Case study: a helical minibinder against Lipopolysaccharide-assembly

The target is Lipopolysaccharide-assembly, and the sequence used here may be only one domain of it.

Target sequence: MLKYTLILSLFLVSCAGYKLGGAKPAHLAHVQSIHVPLFANDTLLIRAESLATNSAVDAITRDGTYRVASADTSDAVLEARVASVHYRQVSSSRRDSLRSEELGMEIIITWVLRDALDPSRVLERGTSKGTTRFFARGNLHIARTNALPDALRRACESMTTRIADGF

Starting binder design: SSEFSKEELIEAYSVVIDLFEELEFEGGENFTEEDKILYKKLQKEFAEAVKSYKKGKISAEEFYKRLEEIIEKLEKLLKKANQ

The predicted pose of the binder on its target:
Amino acid sequence: MLKYTLILSLFLVSCAGYKLGGAKPAHLAHVQSIHVPLFANDTLLIRAESLATNSAVDAITRDGTYRVASADTSDAVLEARVASVHYRQVSSSRRDSLRSEELGMEIIITWVLRDALDPSRVLERGTSKGTTRFFARGNLHIARTNALPDALRRACESMTTRIADGF
Amino acid sequence: SSEFSKEELIEAYSVVIDLFEELEFEGGENFTEEDKILYKKLQKEFAEAVKSYKKGKISAEEFYKRLEEIIEKLEKLLKKANQ
């Protein structure tokens, strides 16, 4: 009983471990290039998958740790999806409601970074969020469409930081 | 005189990744500066070995030999990290 309690406590301490290398995680040391196939789209947002894919390519390229490459030459494959979208009201000054209401959009992507040489190995996985704010003046559909790229950019930047820096 | 399957090669490759993951998890508070330099060097050696193998610049046998050498050194670092 006490023996197993001490072992469990030791595991909990180990879970608070450290990063040993520089910016790039050590278990990704062999990954220099990443293939980014088209994101799946689990939402009703038209073209979210194309925007997400482009945002991921942009984020990876701007970060510089990895380069984007084709499926047959890459060291890893980023299998990702636009998982959900959530909206919330942000500002109460919107009781002047005849004009506009400030809303928040939260895009959630889920992703798996899979090794190219050993496709059975998942190198990293995660859930990344991107939030933005927009005014729902007039046509709500147009407002959501205009907000989507910024939310996706932020989600993909968060994902890229995780893969490049190990956050 | 040993032949090894692609499966054995991929297993060695995967073991290197496992050891890096374990070292990241365990940390290296007791590492000397020399240990840190070796750790970073092993990351570069692994990356170069994988790149060379995928480009056909080294044989599967040479790749496996390099992986085994990296494994041996990473295991020594892991033993030290667990102290």

Every structure and every binding effect described below was computed; none has been measured in a laboratory.

The first mutant combines I10E, in helix 1 of the binder, with F31L, in the loop between helices 1 and 2. It ranks far lower than the starting design in the predictions, so the starting design remains the current lead. In that lead, I10 lies against the target's L117 and D118, while F31 has no steady contact with the target. With both mutations present, the binder can no longer be placed reliably on the target. A likely reason is that glutamate puts a negative charge beside the acidic D118 and gives up a greasy contact with L117, although F31L may also contribute.

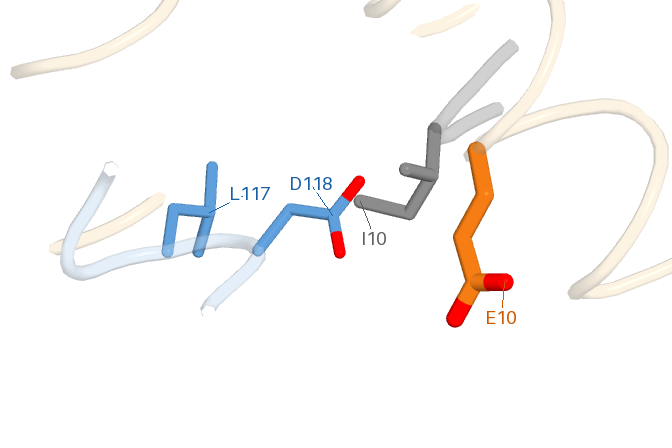
I10E, with the target's L117 and D118; the old side chain is gray, the new one orange and the target's residues blue. Only one of the repeated predictions is pictured each time, with dashes for its possible hydrogen bonds; only those that persist from model to model count as bonds in the text.

The next mutant carries G27L in the same loop, together with Y39W and A47E in helix 2. Its predicted binding is greatly reduced, and the lead does not change. Y39 rests on the target's A26, A47 only grazes A29, H30 and Q32, and G27 has no steady contact with the target. No trustworthy arrangement of the mutant emerges, so its new contacts cannot be read. Tryptophan is bulkier than tyrosine and may crowd the surface at A26, but the three mutations arrive together and none can be singled out.

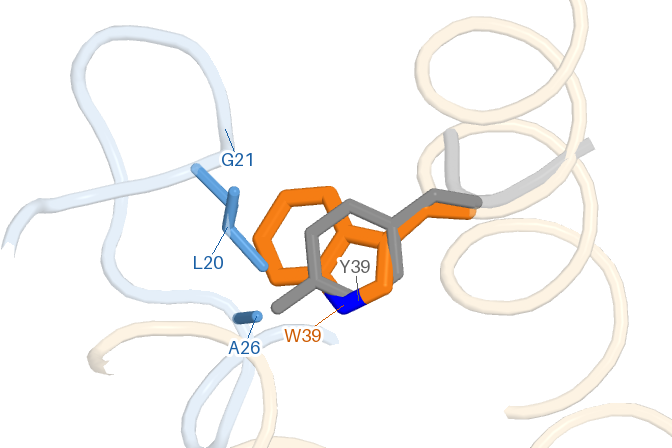
Y39W laid onto the pose of the earlier design, with the target's L20, G21 and A26.

I10M and Y13L, both in helix 1, are tried as a pair. The pair is computed to be strongly unfavorable and is not kept. Y13 does a great deal in the lead: it hydrogen-bonds to the target's H30 and D115 and also lies against L117 and D118. Leucine can still offer a greasy surface, but it has no polar group with which to replace those hydrogen bonds. That loss probably matters, though I10M changes a neighboring contact at the same time, and the mutant's own pose is too uncertain to show what replaces either one.

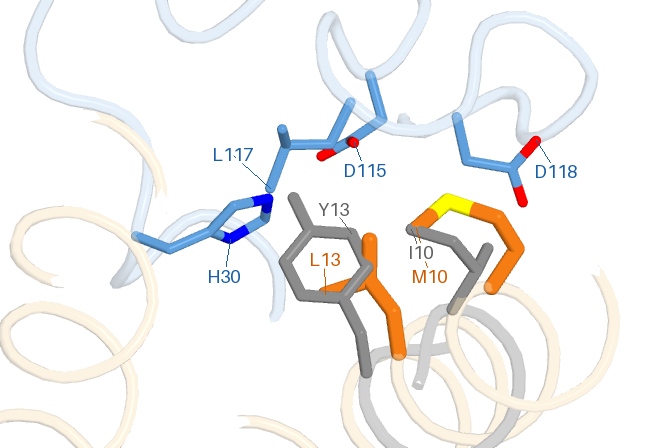
I10M and Y13L, with the target's H30, D115, L117 and D118.

Another helix 1 mutant joins Y13F to E21P. It too ranks far lower by prediction, leaving the starting design in the lead. Phenylalanine keeps the aromatic ring of Y13 but lacks the hydroxyl, and so cannot make the side-chain hydrogen bonds to the target's H30 and D115. E21 sits against H27 and forms a salt bridge with R121, which proline cannot do. Proline also tends to disrupt a helix, and this alone could explain why the binder loses a dependable placement. The mutant is therefore weak evidence about Y13F.

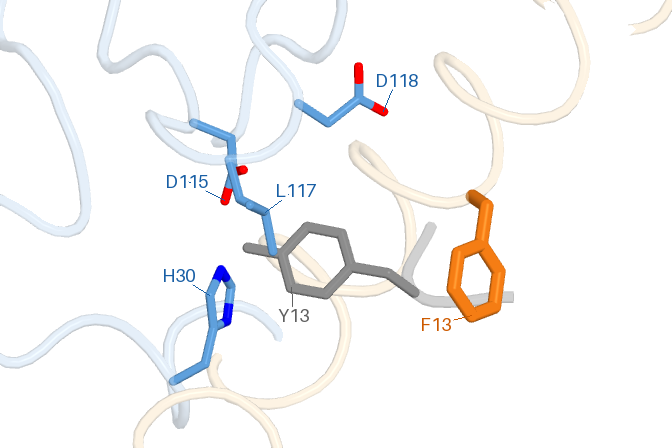
Y13F laid onto the pose of the earlier design, with the target's H30, D115, L117 and D118.

E24A, near the end of helix 1, is paired with K54F in helix 2. The combination is predicted to be very harmful, and the lead stands. The side chain of E24 hydrogen-bonds to the target's H27 and to the backbone of A26 and H27, while packing along P25, A26 and H27. K54 hydrogen-bonds to the backbone of S74 and pairs its positive charge with the negative D75. Alanine and phenylalanine can make none of these polar contacts, which plausibly explains the loss of a credible pose. How the damage divides between the two sites is unknown.

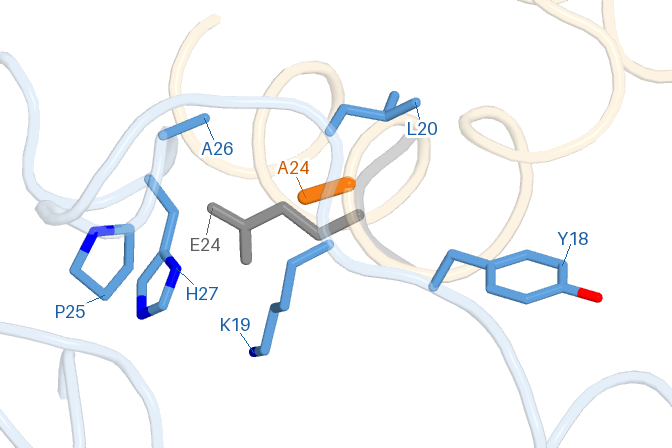
E24A laid onto the pose of the earlier design, with the target's Y18, K19, L20, P25, A26 and H27.

F20L and E21Y change two adjacent residues of helix 1. Predicted binding is improved, and this mutant becomes the current lead. L20 keeps the contacts that F20 had with the target's A26 and H27. Y21 still lies against H27 but gives up the salt bridge that E21 made with R121, and E24 loses some of its contact with H27, including a hydrogen bond to that residue's backbone. The gain thus comes despite fewer polar contacts. One possible reason is that an aromatic tyrosine suits the ring of H27, but the two mutations are not separated.

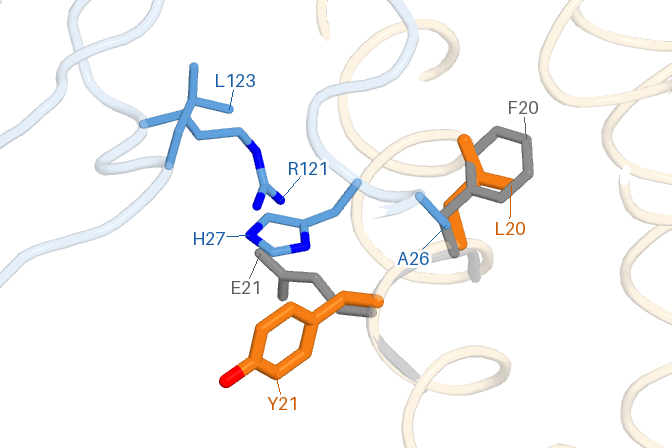
F20L and E21Y, with the target's A26, H27, R121 and L123.

Three mutations in helix 1 follow together: Y13I, D18S and E24F. The mutant ranks far below the new lead in the predictions and is dropped. Y13I removes the group that hydrogen-bonds to the target's H30 and D115, D18S removes the negative charge that pairs with R121, and E24F replaces a side chain that hydrogen-bonds to H27. No convincing pose survives. Losing so much polarity and charge at once is a reasonable explanation, but the mutant cannot say which position matters most.

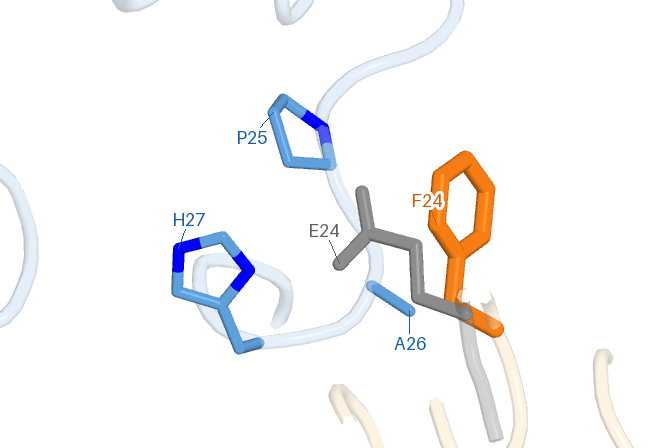
E24F laid onto the pose of the earlier design, with the target's P25, A26 and H27.

I10L and S14N, one helical turn apart in helix 1, are introduced together. They are computed to be favorable, and the mutant takes over as the current lead. L10 holds the same contacts with the target's L117 and D118 that I10 had, so one greasy residue stands in for another. S14 hydrogen-bonds to R121 through both its side chain and its backbone; N14 hydrogen-bonds to R121 and D118 through its side chain. The larger, polar amide of asparagine probably helps by serving both charged residues, although I10L could share in the improvement.

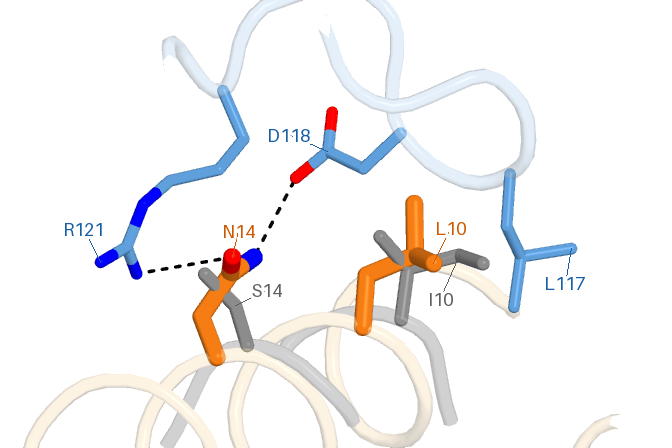
I10L and S14N, with the target's L117, D118 and R121.

A further mutant combines Y21I in helix 1 with A47G and Y53L in helix 2. It is predicted to be severely harmful, and the lead is retained. Y21 lies against the target's H27, A47 lightly touches A29 and H30, and Y53 is at the fringe of L117. Isoleucine and leucine are greasy but not aromatic, and glycine tends to loosen a helix. Any of these changes might contribute to the loss of a reliable pose. The contacts being replaced are modest, so they do not fully explain so large a drop.

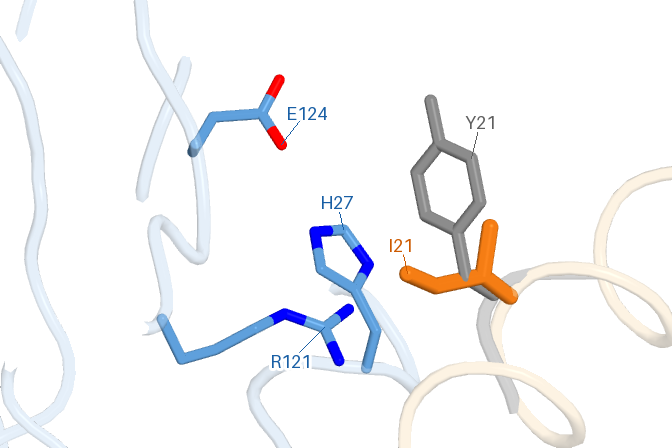
Y21I laid onto the pose of the earlier design, with the target's H27, R121 and E124.

Y13L, N14W and I17Y alter three contact residues of helix 1. Predicted binding falls sharply, and the current lead is unchanged. Y13 and N14 supply hydrogen bonds to the target's H30, D115, D118 and R121, and I17 packs against H30, R121 and L123. Y13L loses polarity, while tryptophan and tyrosine are both much larger than the residues they replace. Crowding along this helix face is a plausible cause of the unreliable placement, alongside the lost hydrogen bonds, but the individual effects remain mixed.

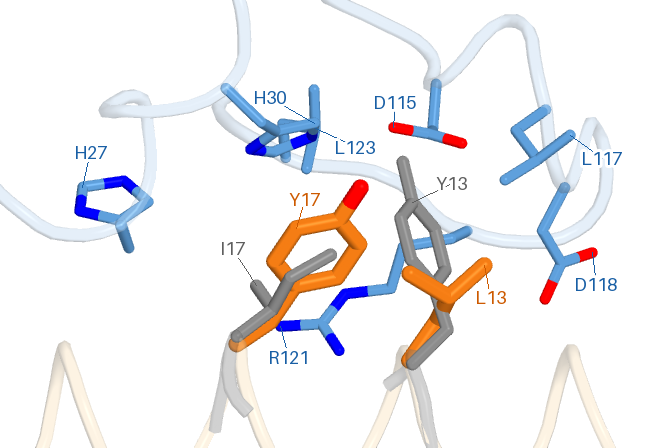
Y13L and I17Y laid onto the pose of the earlier design, with the target's H27, H30, D115, L117, D118, R121 and L123.

On helix 2, Y39S, F46Q and K54Y are tried as a set. The set is computed to be highly unfavorable and is not carried forward. Y39 and F46 provide aromatic surfaces against the target's A26 and H30, respectively, whereas serine and glutamine are polar and offer less greasy surface. K54 again holds the backbone of S74 and the charge of D75, and tyrosine brings no positive charge to replace it. These losses together may leave helix 2 poorly anchored, since no dependable pose results.

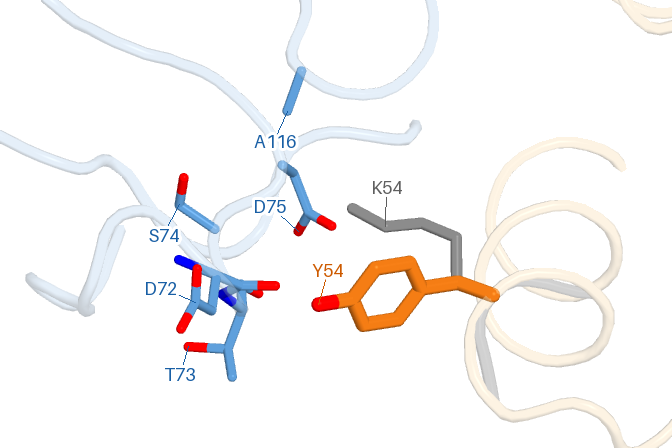
K54Y laid onto the pose of the earlier design, with the target's D72, T73, S74, D75 and A116.

D35Q and Q43T also fall in helix 2. This mutant ranks lower than the lead by prediction, though not drastically so, and it is rejected. D35 has no steady contact with the target before or after the change. Q43 packs against the target's A26 and A29; T43 keeps A26 but loses A29, which A47 now touches instead. Elsewhere, Y13 no longer packs against D118. Threonine's shorter side chain probably covers less of the surface than glutamine's, although D35Q cannot be excluded as a contributor.

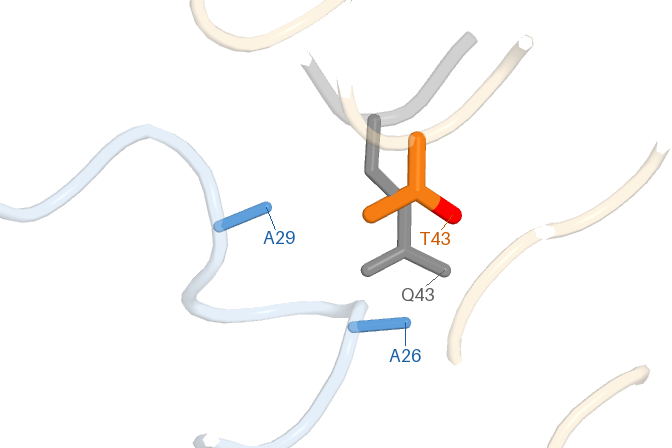
Q43T, with the target's A26 and A29.

G27L in the loop, Y39F in helix 2 and K79A in helix 3 make up the next mutant. Predicted binding is improved, and it becomes the current lead. F39 keeps the contact that Y39 had with the target's A26, and neither G27L nor K79A gains a steady contact. Y53 now packs against L117, while E24 loses its hydrogen bond to H27. Phenylalanine may suit the nonpolar A26 slightly better than tyrosine does, but the contacts leave much of the improvement unexplained, and the other two mutations may share the credit.

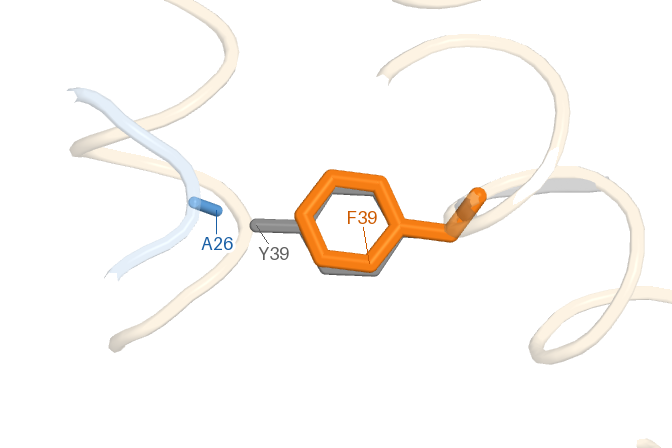
Y39F, with the target's A26.

N14H in helix 1 is combined with F31M in the loop and Q43T in helix 2. The mutant is predicted to be very harmful, so the lead stays in place. H14 keeps a hydrogen bond to the target's D118 and packs against D118 and R121, but it loses the hydrogen bond to R121. T43 again gives up A29. I17 loses its contact with R121, and Y53 and F63 both lose L117, outweighing a regained hydrogen bond from E24 to H27. Histidine seems a poorer partner than asparagine for R121, perhaps because it can itself carry positive charge.

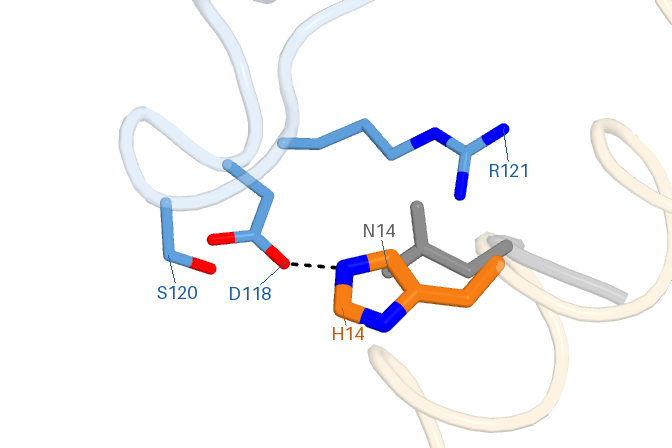
N14H, with the target's D118, S120 and R121.

A47L and K54M are both in helix 2. Predicted binding is greatly reduced, and the mutations are discarded. L47 makes fuller contact with the target's H30 and Q32 than A47 did. M54, however, only skims S74 and L117, having lost both the hydrogen bond to the backbone of S74 and the salt bridge with D75. Y13 also loses D118, and Y53 and F63 lose L117, while E24 regains its hydrogen bond to H27. The missing positive charge at position 54 is a likely part of the cost, though A47L may disturb the fit as well.

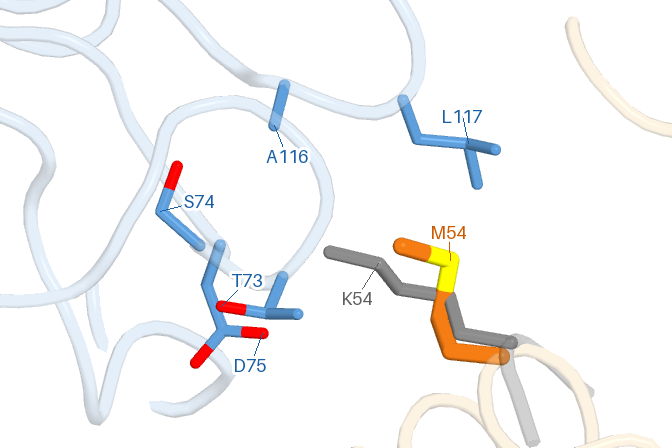
K54M, with the target's T73, S74, D75, A116 and L117.

E24Q in helix 1 is tested with Q43E and A47E in helix 2. It ranks lower than the lead in the predictions, and the lead does not move. Locally, little seems amiss: Q24 still hydrogen-bonds to the backbone of the target's A26 and adds a hydrogen bond to H27, though it no longer packs against P25. E43 keeps A26 and A29, and E47 gains a hydrogen bond to Q32. Farther away, Y13 loses D118, and Y53 and F63 lose L117. Those distant losses may account for the decline, but the contacts do not show which mutation causes them.

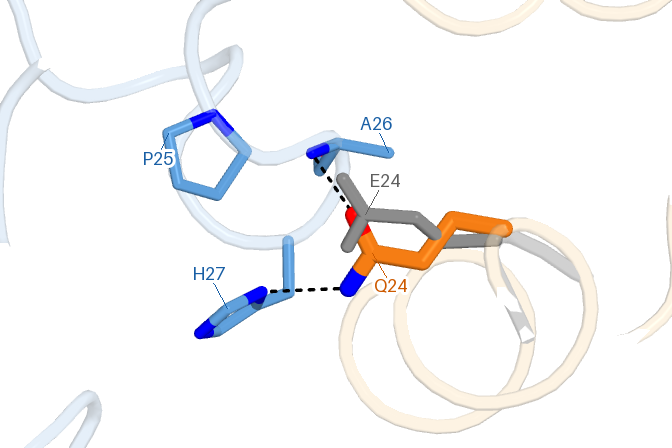
E24Q, with the target's P25, A26 and H27.

S5P near the start of the chain, V15R in helix 1 and K36A in helix 2 are combined next. Predicted binding is essentially unchanged, and the current lead is kept. None of the three positions has steady contact with the target before or after mutation. E24 regains its hydrogen bond to H27, while Y53 loses L117. The near-neutral result fits positions that lie away from the interface, where even a large change such as V15R seems to be tolerated.

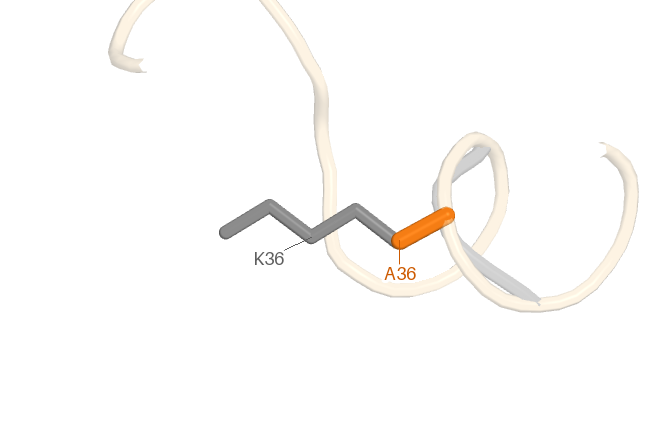
K36A, with no target residue close enough to be drawn.

Y13A, I17T and Y21F replace three contact residues of helix 1. The mutant is computed to be strongly unfavorable and does not displace the lead. Alanine removes nearly all of the Y13 side chain, including its hydrogen bonds to the target's H30 and D115. Threonine is smaller and more polar than the isoleucine that packs against H30, R121 and L123. Phenylalanine keeps an aromatic ring for H27. The absence of a dependable pose probably reflects the contact surface lost at positions 13 and 17, but Y21F is not tested alone.

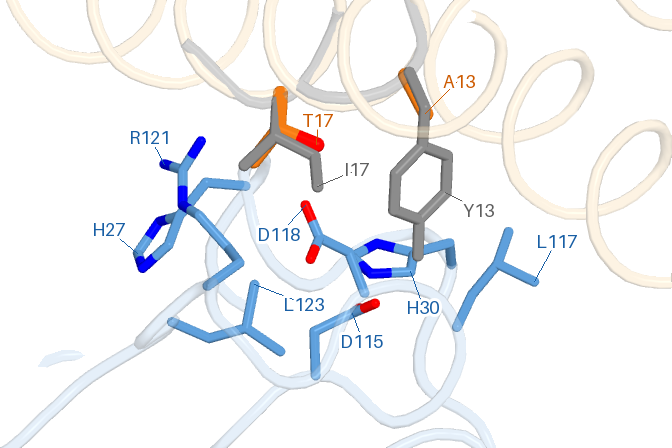
Y13A and I17T laid onto the pose of the earlier design, with the target's H27, H30, D115, L117, D118, R121 and L123.

The overall best design is the mutant that added G27L, Y39F and K79A. It also carries F20L, E21Y, I10L and S14N from the earlier improvements. It is predicted to bind far better than the starting design, with a confidently modelled interface.

Final design: SSEFSKEELLEAYNVVIDLLYELEFELGENFTEEDKILFKKLQKEFAEAVKSYKKGKISAEEFYKRLEEIIEKLEKLLAKANQ

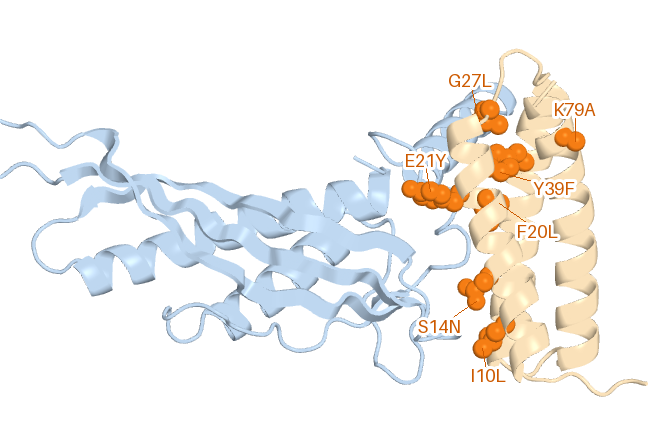
The whole final complex, with the target pale blue, the binder pale orange and the side chains that differ from the start shown as orange spheres.

What this target wants from a binder, as far as the predictions go, is a mixed surface on helix 1 supported by helix 2. Y13 is best left as tyrosine, which can pack and hydrogen-bond at H30 and D115: every mutant that replaces it fares far worse, though always with other changes present. Position 14 favors asparagine, able to reach both D118 and R121, over histidine or tryptophan. D18 supplies a negative charge for R121, and its one replacement came in a failing combination. Position 10 accepts leucine for contact with L117 and D118, while glutamate and methionine appear only in poor mutants. I17 is best kept as a greasy residue of moderate size.

Near H27 and A26, the predictions favor leucine at 20 and tyrosine at 21, with E24 retained for its polar contacts. On helix 2, phenylalanine suits position 39, F46 offers an aromatic surface to H30, and Q43 covers A26 and A29 better than threonine does. K54 should stay positively charged to meet D75 and the backbone of S74; phenylalanine, tyrosine and methionine there all accompany large losses. A47 is also best left alone, since glycine, leucine and glutamate each occur only in lower-ranked mutants.

The pattern to avoid is trading these polar or charged contacts for purely greasy ones, or forcing bulk into a tightly packed helix. Because most mutations were tested in company, these are preferences to test singly, not settled rules.